The starting design is an 80-residue minibinder that sits against the strands of a DUF4399 domain-containing protein from Aneurinibacillus. All structures and outcomes here are computed predictions, not measurements.

The target sequence: MNKTIMCGLMIALAFMFAGCQGQMPKALPEQPEESREVLAQSPSLAVSHSIEGNTVYLTFLTRNFMYVPEGATELRYGEGHVHVRVDGKLSRVYANNFKVGNLTPGAHTFEVELVRNNGNPYPNTKITFTITIKQSQTS

The starting binder: MDKYVFIILENGKEVYARLSEDNILYIPNLEDGELKEYPIDLDKIDLTFIDADGEKIYKAEVEDKEGNIITIYIKLVEEQ

The two are predicted to dock like this:
């Protein structure tokens, strides 16, 4: 009984693997999840900020994304740059940070999005937020 | 439809993140800064306080795919 349990464990693993007949994973070691995850992961974005007077410093935190130099035209998935709109004014940013100076006091609308080299957006990467610039009167 | 959240992390870092229609937040890992996916249940977040501008601040516990739980403070932003 006890010796059979040890053999049963190894056999159970083999049966579980052999029981998956939906596809034909016949190759030697199969690595479907590792390969597919690397190839299929889409870019994502979060934006960190700091405010100094009338200036906003943005940092773009990304996953599955690589910056390419300005002027690059090849369309490789996961490569591109950042579009930043401040009150509707577009800036193209090819780095993980951006400085927005000379903002008037009050609320300013920021829109940040990852884009391909041709400017087409990566889906589900757009973030819109408002930053309020204070008068530097009391500190 | 697009919703955005302002998040205060445990280290005090402030982050704007997209809240997808599937209610997933992308929040940086405090160790390496890599974004991780945190599904969030908006029915289970707790109103913690209202700031001086009248904005509601919620406390949420969110769990990644590996079962790690973090506590965040978020402000829901409905508009562009």
């Amino acid at each position: 009984m006890n010796k059979t349990i040890m053999c049963g464990l190894m056999i159970a693993l083999a049966f579980m693997f052999a029981g998956c007949q939906g596809q034909m994973p016949k190759a030697l070691p199969e690595q479907p999840e590792e390969s597919r995850e690397v190839l299929a992961q889409s870019p994502s974005l979060a934006v960190s900020h700091s405010i100094e007077g009338n200036t906003v410093y943005l940092t773009f935190l990304t996953r599955n994304f690589m910056y390419v130099p300005e002027g690059a035209t090849e369309l490789r998935y996961g490569e591109g740059h950042v579009h930043v709109r401040v009150d509707g004014k577009l800036s193209r940013v090819y780095a993980n940070n951006f400085k927005v100076g000379n903002l008037t006091p009050g609320a300013h609308t920021f829109e940040v999005e990852l884009v391909r080299n041709n400017g087409n957006p990566y889906p589900n990467t757009k973030i819109t937020f408002t930053i309020t610039i204070k008068q530097s009167q009391t500190s | 439809m697009d919703k955005y959240v302002f998040i205060i992390l445990e280290n005090g870092k402030e982050v704007y993140a997209r809240l997808s229609e599937d209610n997933i937040l992308y929040i940086p890992n405090l160790e390496d800064g890599e974004l991780k996916e945190y599904p969030i249940d908006l029915d289970k977040i707790d109103l913690t306080f209202i700031d001086a501008d009248g904005e509601k601040i919620y406390k949420a516990e969110v769990e990644d795919k590996e079962g790690n739980i973090i506590t965040i403070y978020i402000k829901l932003v409905e508009e562009q």

On the binder's second strand, Tyr16 pairs its backbone with target Val47 and rests against target His49 and Phe129. Binder Tyr4 and Arg18 meet the target stretch from Asn124 to Thr128. Elsewhere, binder Tyr26 touches target Ser44, binder Pro28 touches target Leu61, and binder Leu35 nestles among target Leu45, Ala46, Leu61, Thr62 and Arg63.

What does Y4F/P28A do? It is predicted to be harmful. Binder Tyr4, which lay along target Lys126 to Thr128, loses its hydroxyl, and Pro28 loses the ring that met target Leu61. The variant cannot be placed reliably, and neither mutation can be singled out.

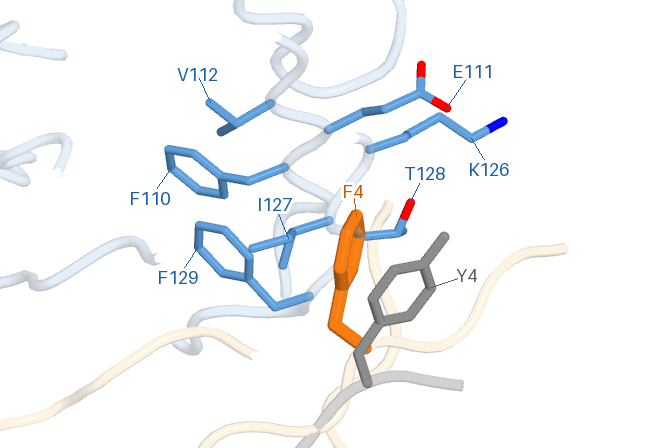
Y4F overlaid on the parent's pose near target Lys126, Ile127 and Thr128, with the old side chain gray, the new one orange and target residues blue. Each close-up shows one of several predicted models, with close polar atoms joined by dashes; the description keeps to bonds found in a majority of the models.

How about Y4S/V15Y? The modelled interface improves, and this becomes the parent sequence. Binder Ser4 trades the tyrosine's broad contact for a hydrogen bond to the backbone of target Thr128. Where Val15 only grazed the target, Tyr15 reaches target Ser48 and Leu61. Either gain could outweigh the lost contact between binder Arg18 and target Ile127.

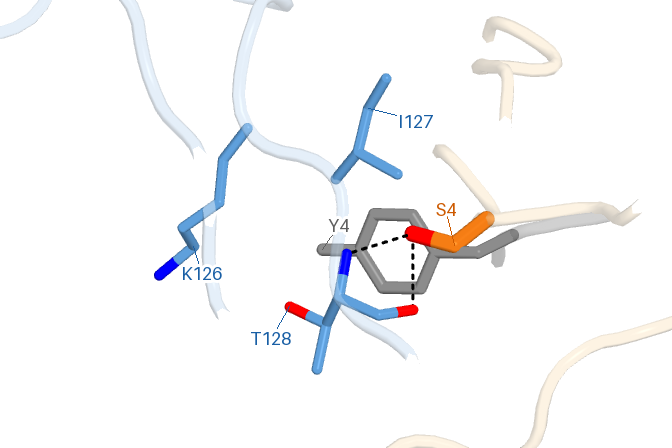
Y4S beside target Lys126, Ile127 and Thr128.

What happens with R18Q/E79Y? Predicted binding is much weaker. Binder Arg18 had hydrogen-bonded to the backbone of target Asn124 and Lys126, while Glu79 only brushed target Thr128. No dependable complex emerges to show what either replacement does.

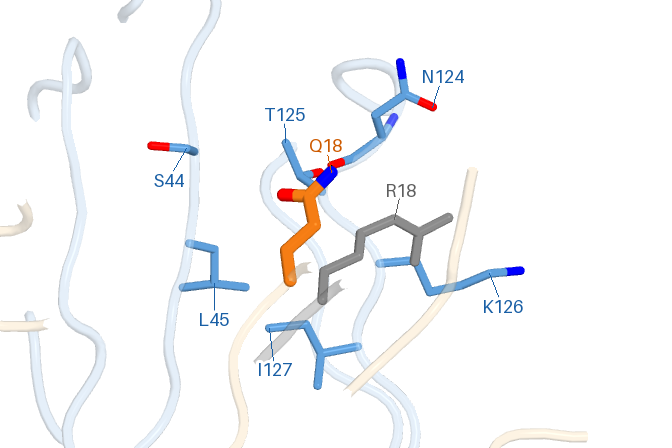
R18Q with target Asn124, Thr125, Lys126 and Ile127.

Where does S4T/R18L/V77E land? It ranks lower. The binder shifts, and none of the new residues keeps a stable contact. Backbone hydrogen bonds to the target from positions 4 and 18 disappear, as does binder Val77's contact with target Phe129, a greasy neighbor that probably suits glutamate poorly.

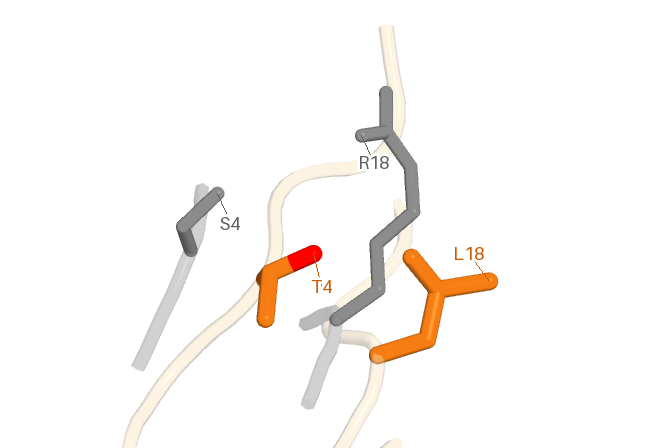
R18L and S4T, with the parent overlaid on the variant's pose.

Does Y16Q/E37Q change anything? It ranks about level, and the parent sequence stays. Yet the binder sits differently: Gln16 lacks the tyrosine's pairing with target Val47, and Gln37 loses a faint touch on target Arg63. A tie in another arrangement does not show that Tyr16 is dispensable in the original one.

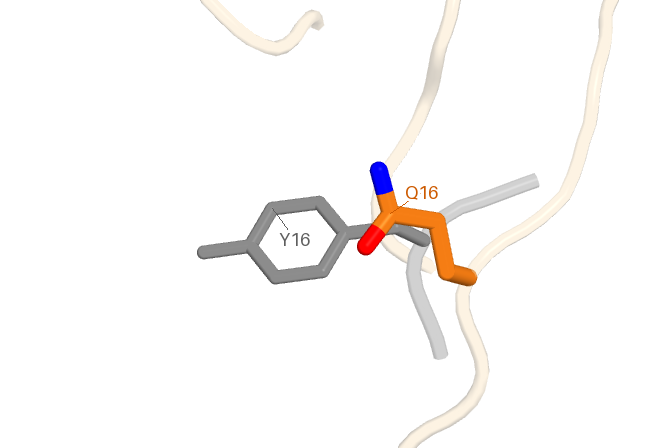
Y16Q, with the parent overlaid on the variant's pose.

What comes of A17W/R18N? It ranks far lower, with no trustworthy placement. Binder Ala17 lay just within reach of target Ile127, between two hydrogen-bonding residues on the second strand. Tryptophan might crowd that spot, though this variant also replaces Arg18.

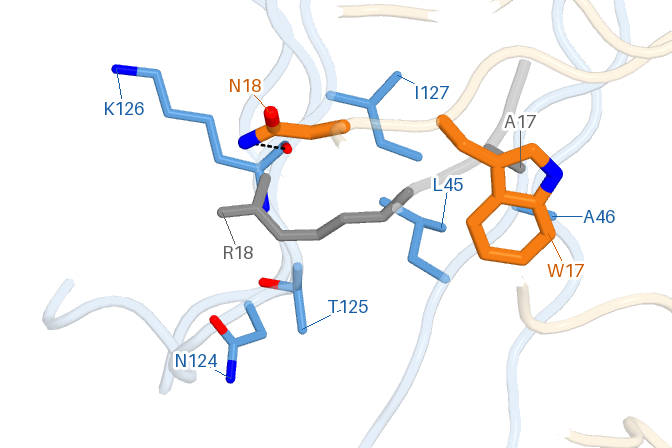
R18N and A17W near target Leu45, Ala46 and Asn124 to Ile127.

And R18N alone? Predicted binding is much stronger, giving a new parent sequence. Binder Asn18 still touches target Asn124 and hydrogen-bonds to the backbone of target Lys126, while giving up arginine's other contacts. A short, neutral amide may fit this loop with less flexibility to lose. The result also points to tryptophan as the previous variant's problem.

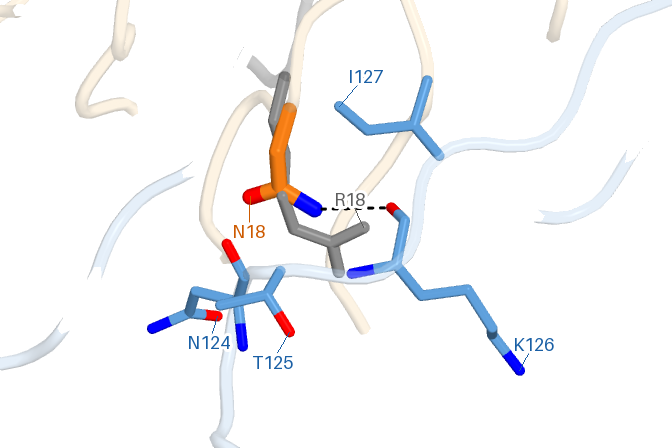
R18N beside target Asn124, Thr125, Lys126 and Ile127.

How does S4R/Y16V fare? It is predicted to be very harmful, and its position on the target is uncertain. Arginine may be too long for binder Ser4's place beside target Thr128, and valine may not span target His49 and Phe129 as the tyrosine ring did.

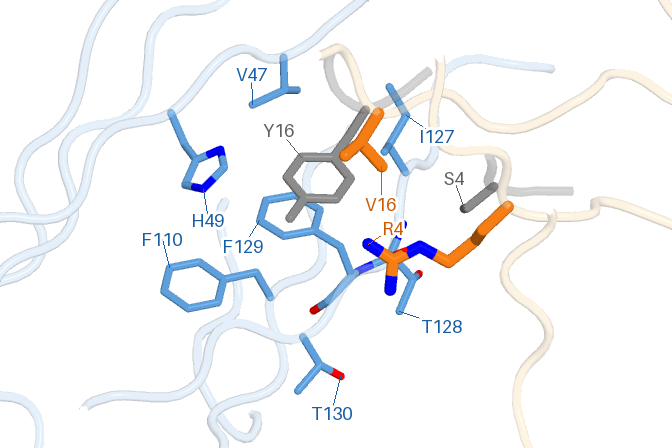
Y16V and S4R overlaid on the parent's pose near target Val47, His49, Thr128 and Phe129.

What is the effect of A17I? The modelled interface deteriorates sharply. Binder Ile17 and Pro28 both gain contact with target Ala46, but binder Ser4 stops packing against target Thr128. The larger side chain may nudge the strands apart, although these contacts hardly explain so large a drop.

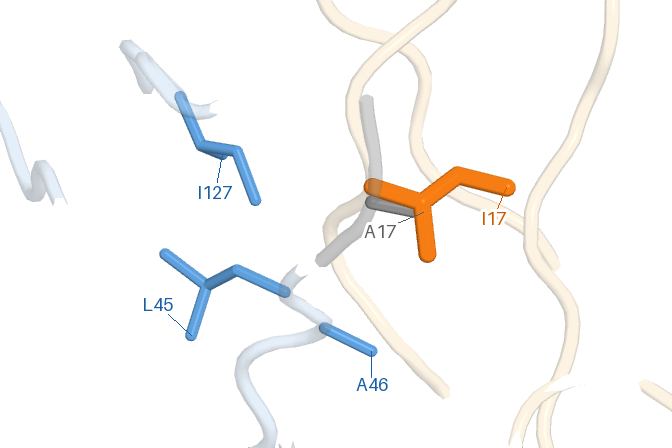
A17I near target Leu45, Ala46 and Ile127, with the parent overlaid on the variant's pose.

What about reversing a charge with E14R? Predicted binding is weaker. Binder Glu14 only skims target Ser48, and arginine likewise skims target Val47 and Ser48. The contacts offer no clear reason.

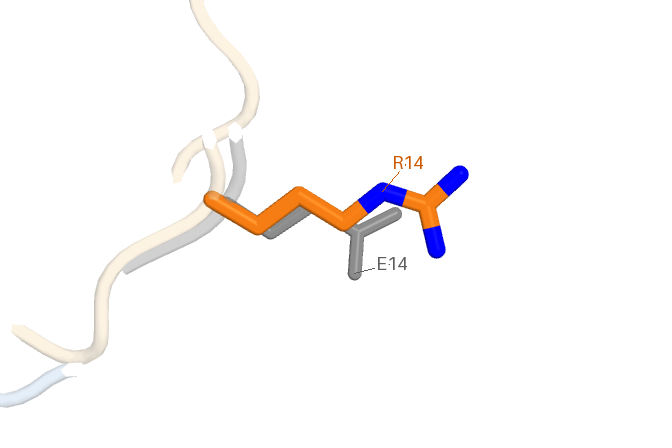
E14R on the binder, with no target residue close enough to draw.

How does D2L/L35Y compare? It ranks far lower and yields no reliable complex. Binder Asp2 was at the fringe of the target's Asn124 loop, whereas Leu35 was surrounded by target Ser44, Leu45 and Leu61 to Arg63. Tyrosine may overfill that patch, but losing the aspartate could also matter.

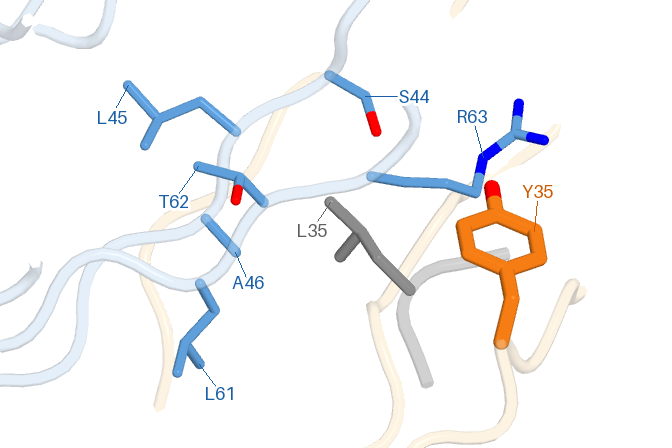
L35Y among target Ser44 to Ala46 and Leu61 to Arg63.

What follows from Y15L/A17P/Y26F? Predicted binding is much weaker, with no convincing pose. The binder loses the ring that met target Ser48 and Leu61, plus the hydroxyl of the tyrosine beside target Ser44. Proline, which lacks a backbone NH, may also distort the second strand.

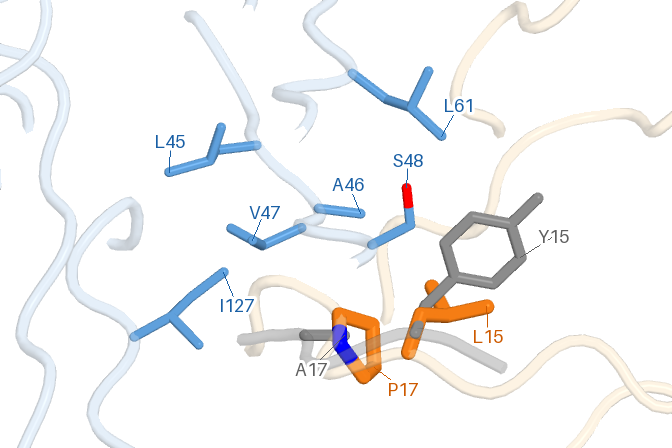
Y15L and A17P overlaid on the parent's pose near target Leu45 to Ser48, Leu61 and Ile127.

Where does E14Y/A17Q rank? Far lower, and the model cannot settle on a placement. Binder Glu14 and Ala17 made only glancing contact, with target Ser48 and Ile127 respectively. Crowding at position 17 would fit the tryptophan and isoleucine results, but glutamine is not tested alone.

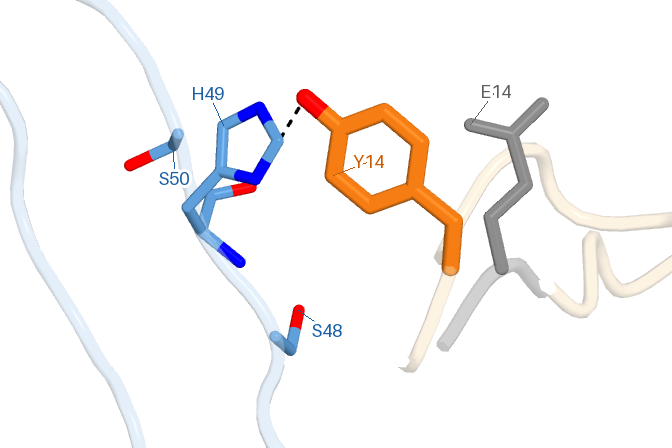
E14Y beside target Ser48, His49 and Ser50.

What does D2H bring? It is predicted to be very harmful. Binder His2 gains a hydrogen bond to the backbone of target Lys126, which aspartate scarcely reached, so the contacts do not explain the loss. Perhaps a negative charge is useful near that lysine.

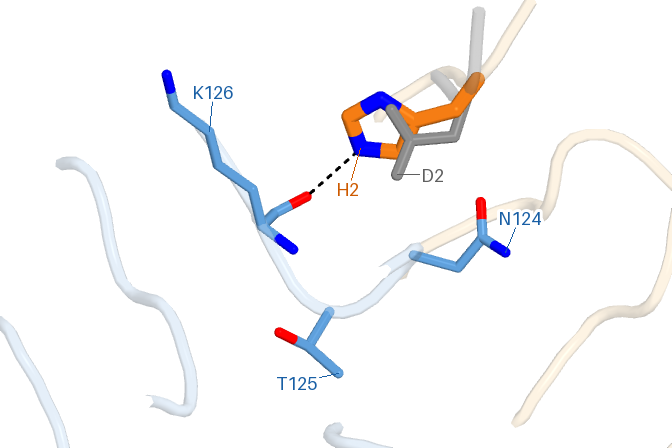
D2H beside target Asn124, Thr125 and Lys126.

How does D46E/K59E turn out? It ranks higher and becomes the parent sequence. Neither binder position, in a loop and the sixth strand respectively, holds a contact with the target before or after. Binder Asp2 gains a hydrogen bond to target Asn124, so the benefit may be indirect, through the fold or overall charge.

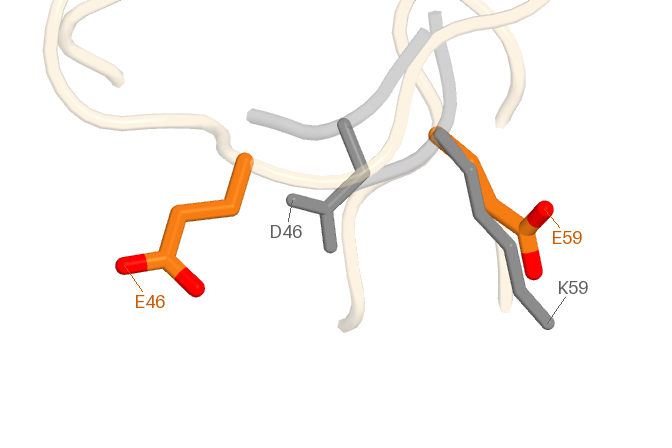
D46E and K59E on the binder, with no target residue close enough to draw.

What happens with A17V/K36I/L47N? The modelled interface improves, and all three mutations join the parent sequence. Binder Val17 now rests on target Ala46, while Ile36 removes a positive charge near target Arg63. Position 47 stays out of the interface. Binder Pro28, Glu34 and Gln80 gain contacts with target Ala46, Arg63 and Lys126 respectively. Relief of repulsion is a plausible contributor. Isoleucine at position 17 also reached target Ala46 and fared badly, so that contact alone is an unlikely explanation.

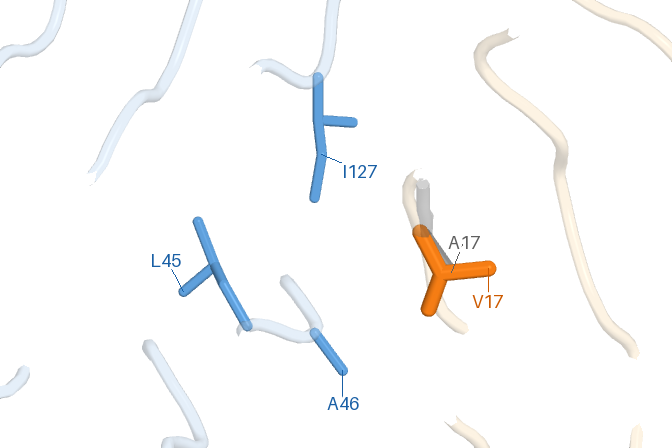
A17V beside target Leu45, Ala46 and Ile127.

Does Y26K/Y38L make a difference? It is predicted to be harmless, ranking about the same, and is not carried forward. Binder Lys26 touches target Ser44 as tyrosine did, suggesting that a ring is optional there. Position 38 has no lasting contact either way, and binder Pro28 slips off target Ala46.

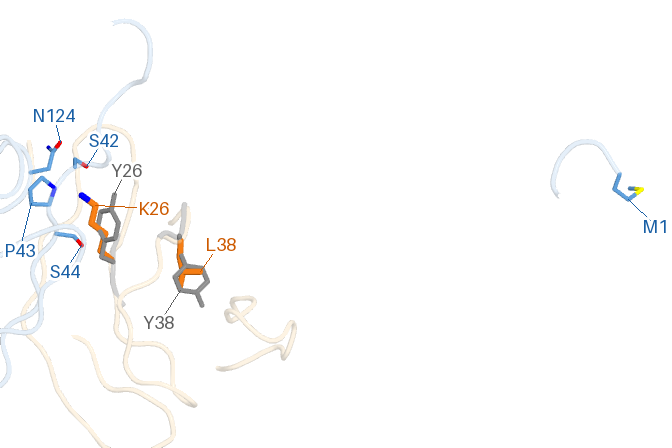
Y26K and Y38L with target residues including Ser42, Pro43 and Ser44.

How about Y15F/G33P? Predicted binding is weaker. Binder Phe15 keeps target Ala46, Ser48 and Leu61 but loses Val47. Binder Leu35 picks up target Ala46, while the contacts recently gained by binder Pro28, Glu34 and Gln80 vanish. Position 33 does not engage the target, but proline could strain the fourth strand, so the missing hydroxyl is only one possible cause.

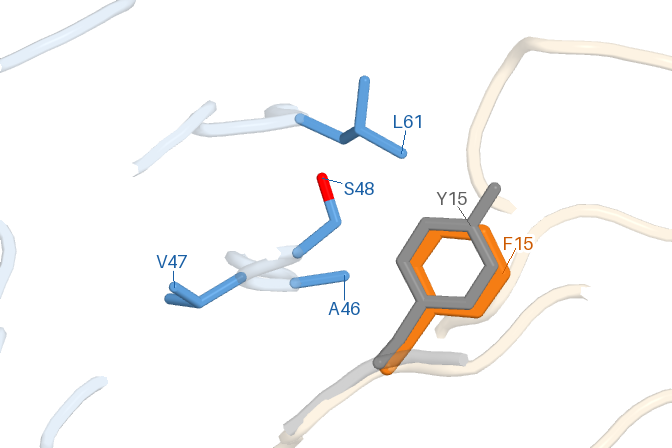
Y15F beside target Ala46, Val47, Ser48 and Leu61.

The best design overall carries Y4S/V15Y/A17V/R18N/K36I/D46E/L47N/K59E. It ranks far higher than the start, and its interface is predicted with confidence.

Its sequence: MDKSVFIILENGKEYYVNLSEDNILYIPNLEDGELIEYPIDLDKIENTFIDADGEKIYEAEVEDKEGNIITIYIKLVEEQ

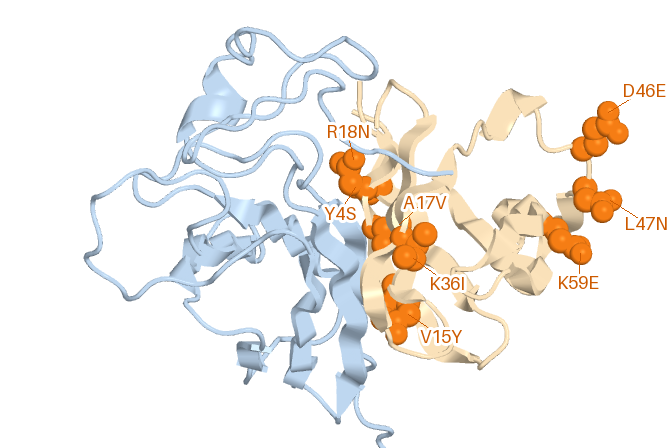
The whole final complex, with the target pale blue, the binder pale orange and side chains that differ from the start as orange spheres.

What does this target want from a binder? The predictions favor a strand that pairs with target Val47, with binder Tyr16 against target His49 and Phe129, and binder Tyr15 across target Ala46 to Ser48 and Leu61. They also favor aliphatic side chains at binder Leu35, by target Leu45 and Leu61, and at binder Val77, by target Phe129. Along target Asn124 to Thr128, they prefer short hydrogen-bonding residues: binder Asp2, Ser4 and especially Asn18, whose benefit appears in isolation. Near target Arg63, the favored design has a salt bridge from binder Glu34 and no positive charge at position 36.

The predictions argue against anything larger than alanine or valine at binder position 17, histidine at 2 and arginine at 14. Less directly, since these came alongside other mutations, they discourage new prolines in the strands, arginine at 4, tyrosine at 35 and glutamate at 77.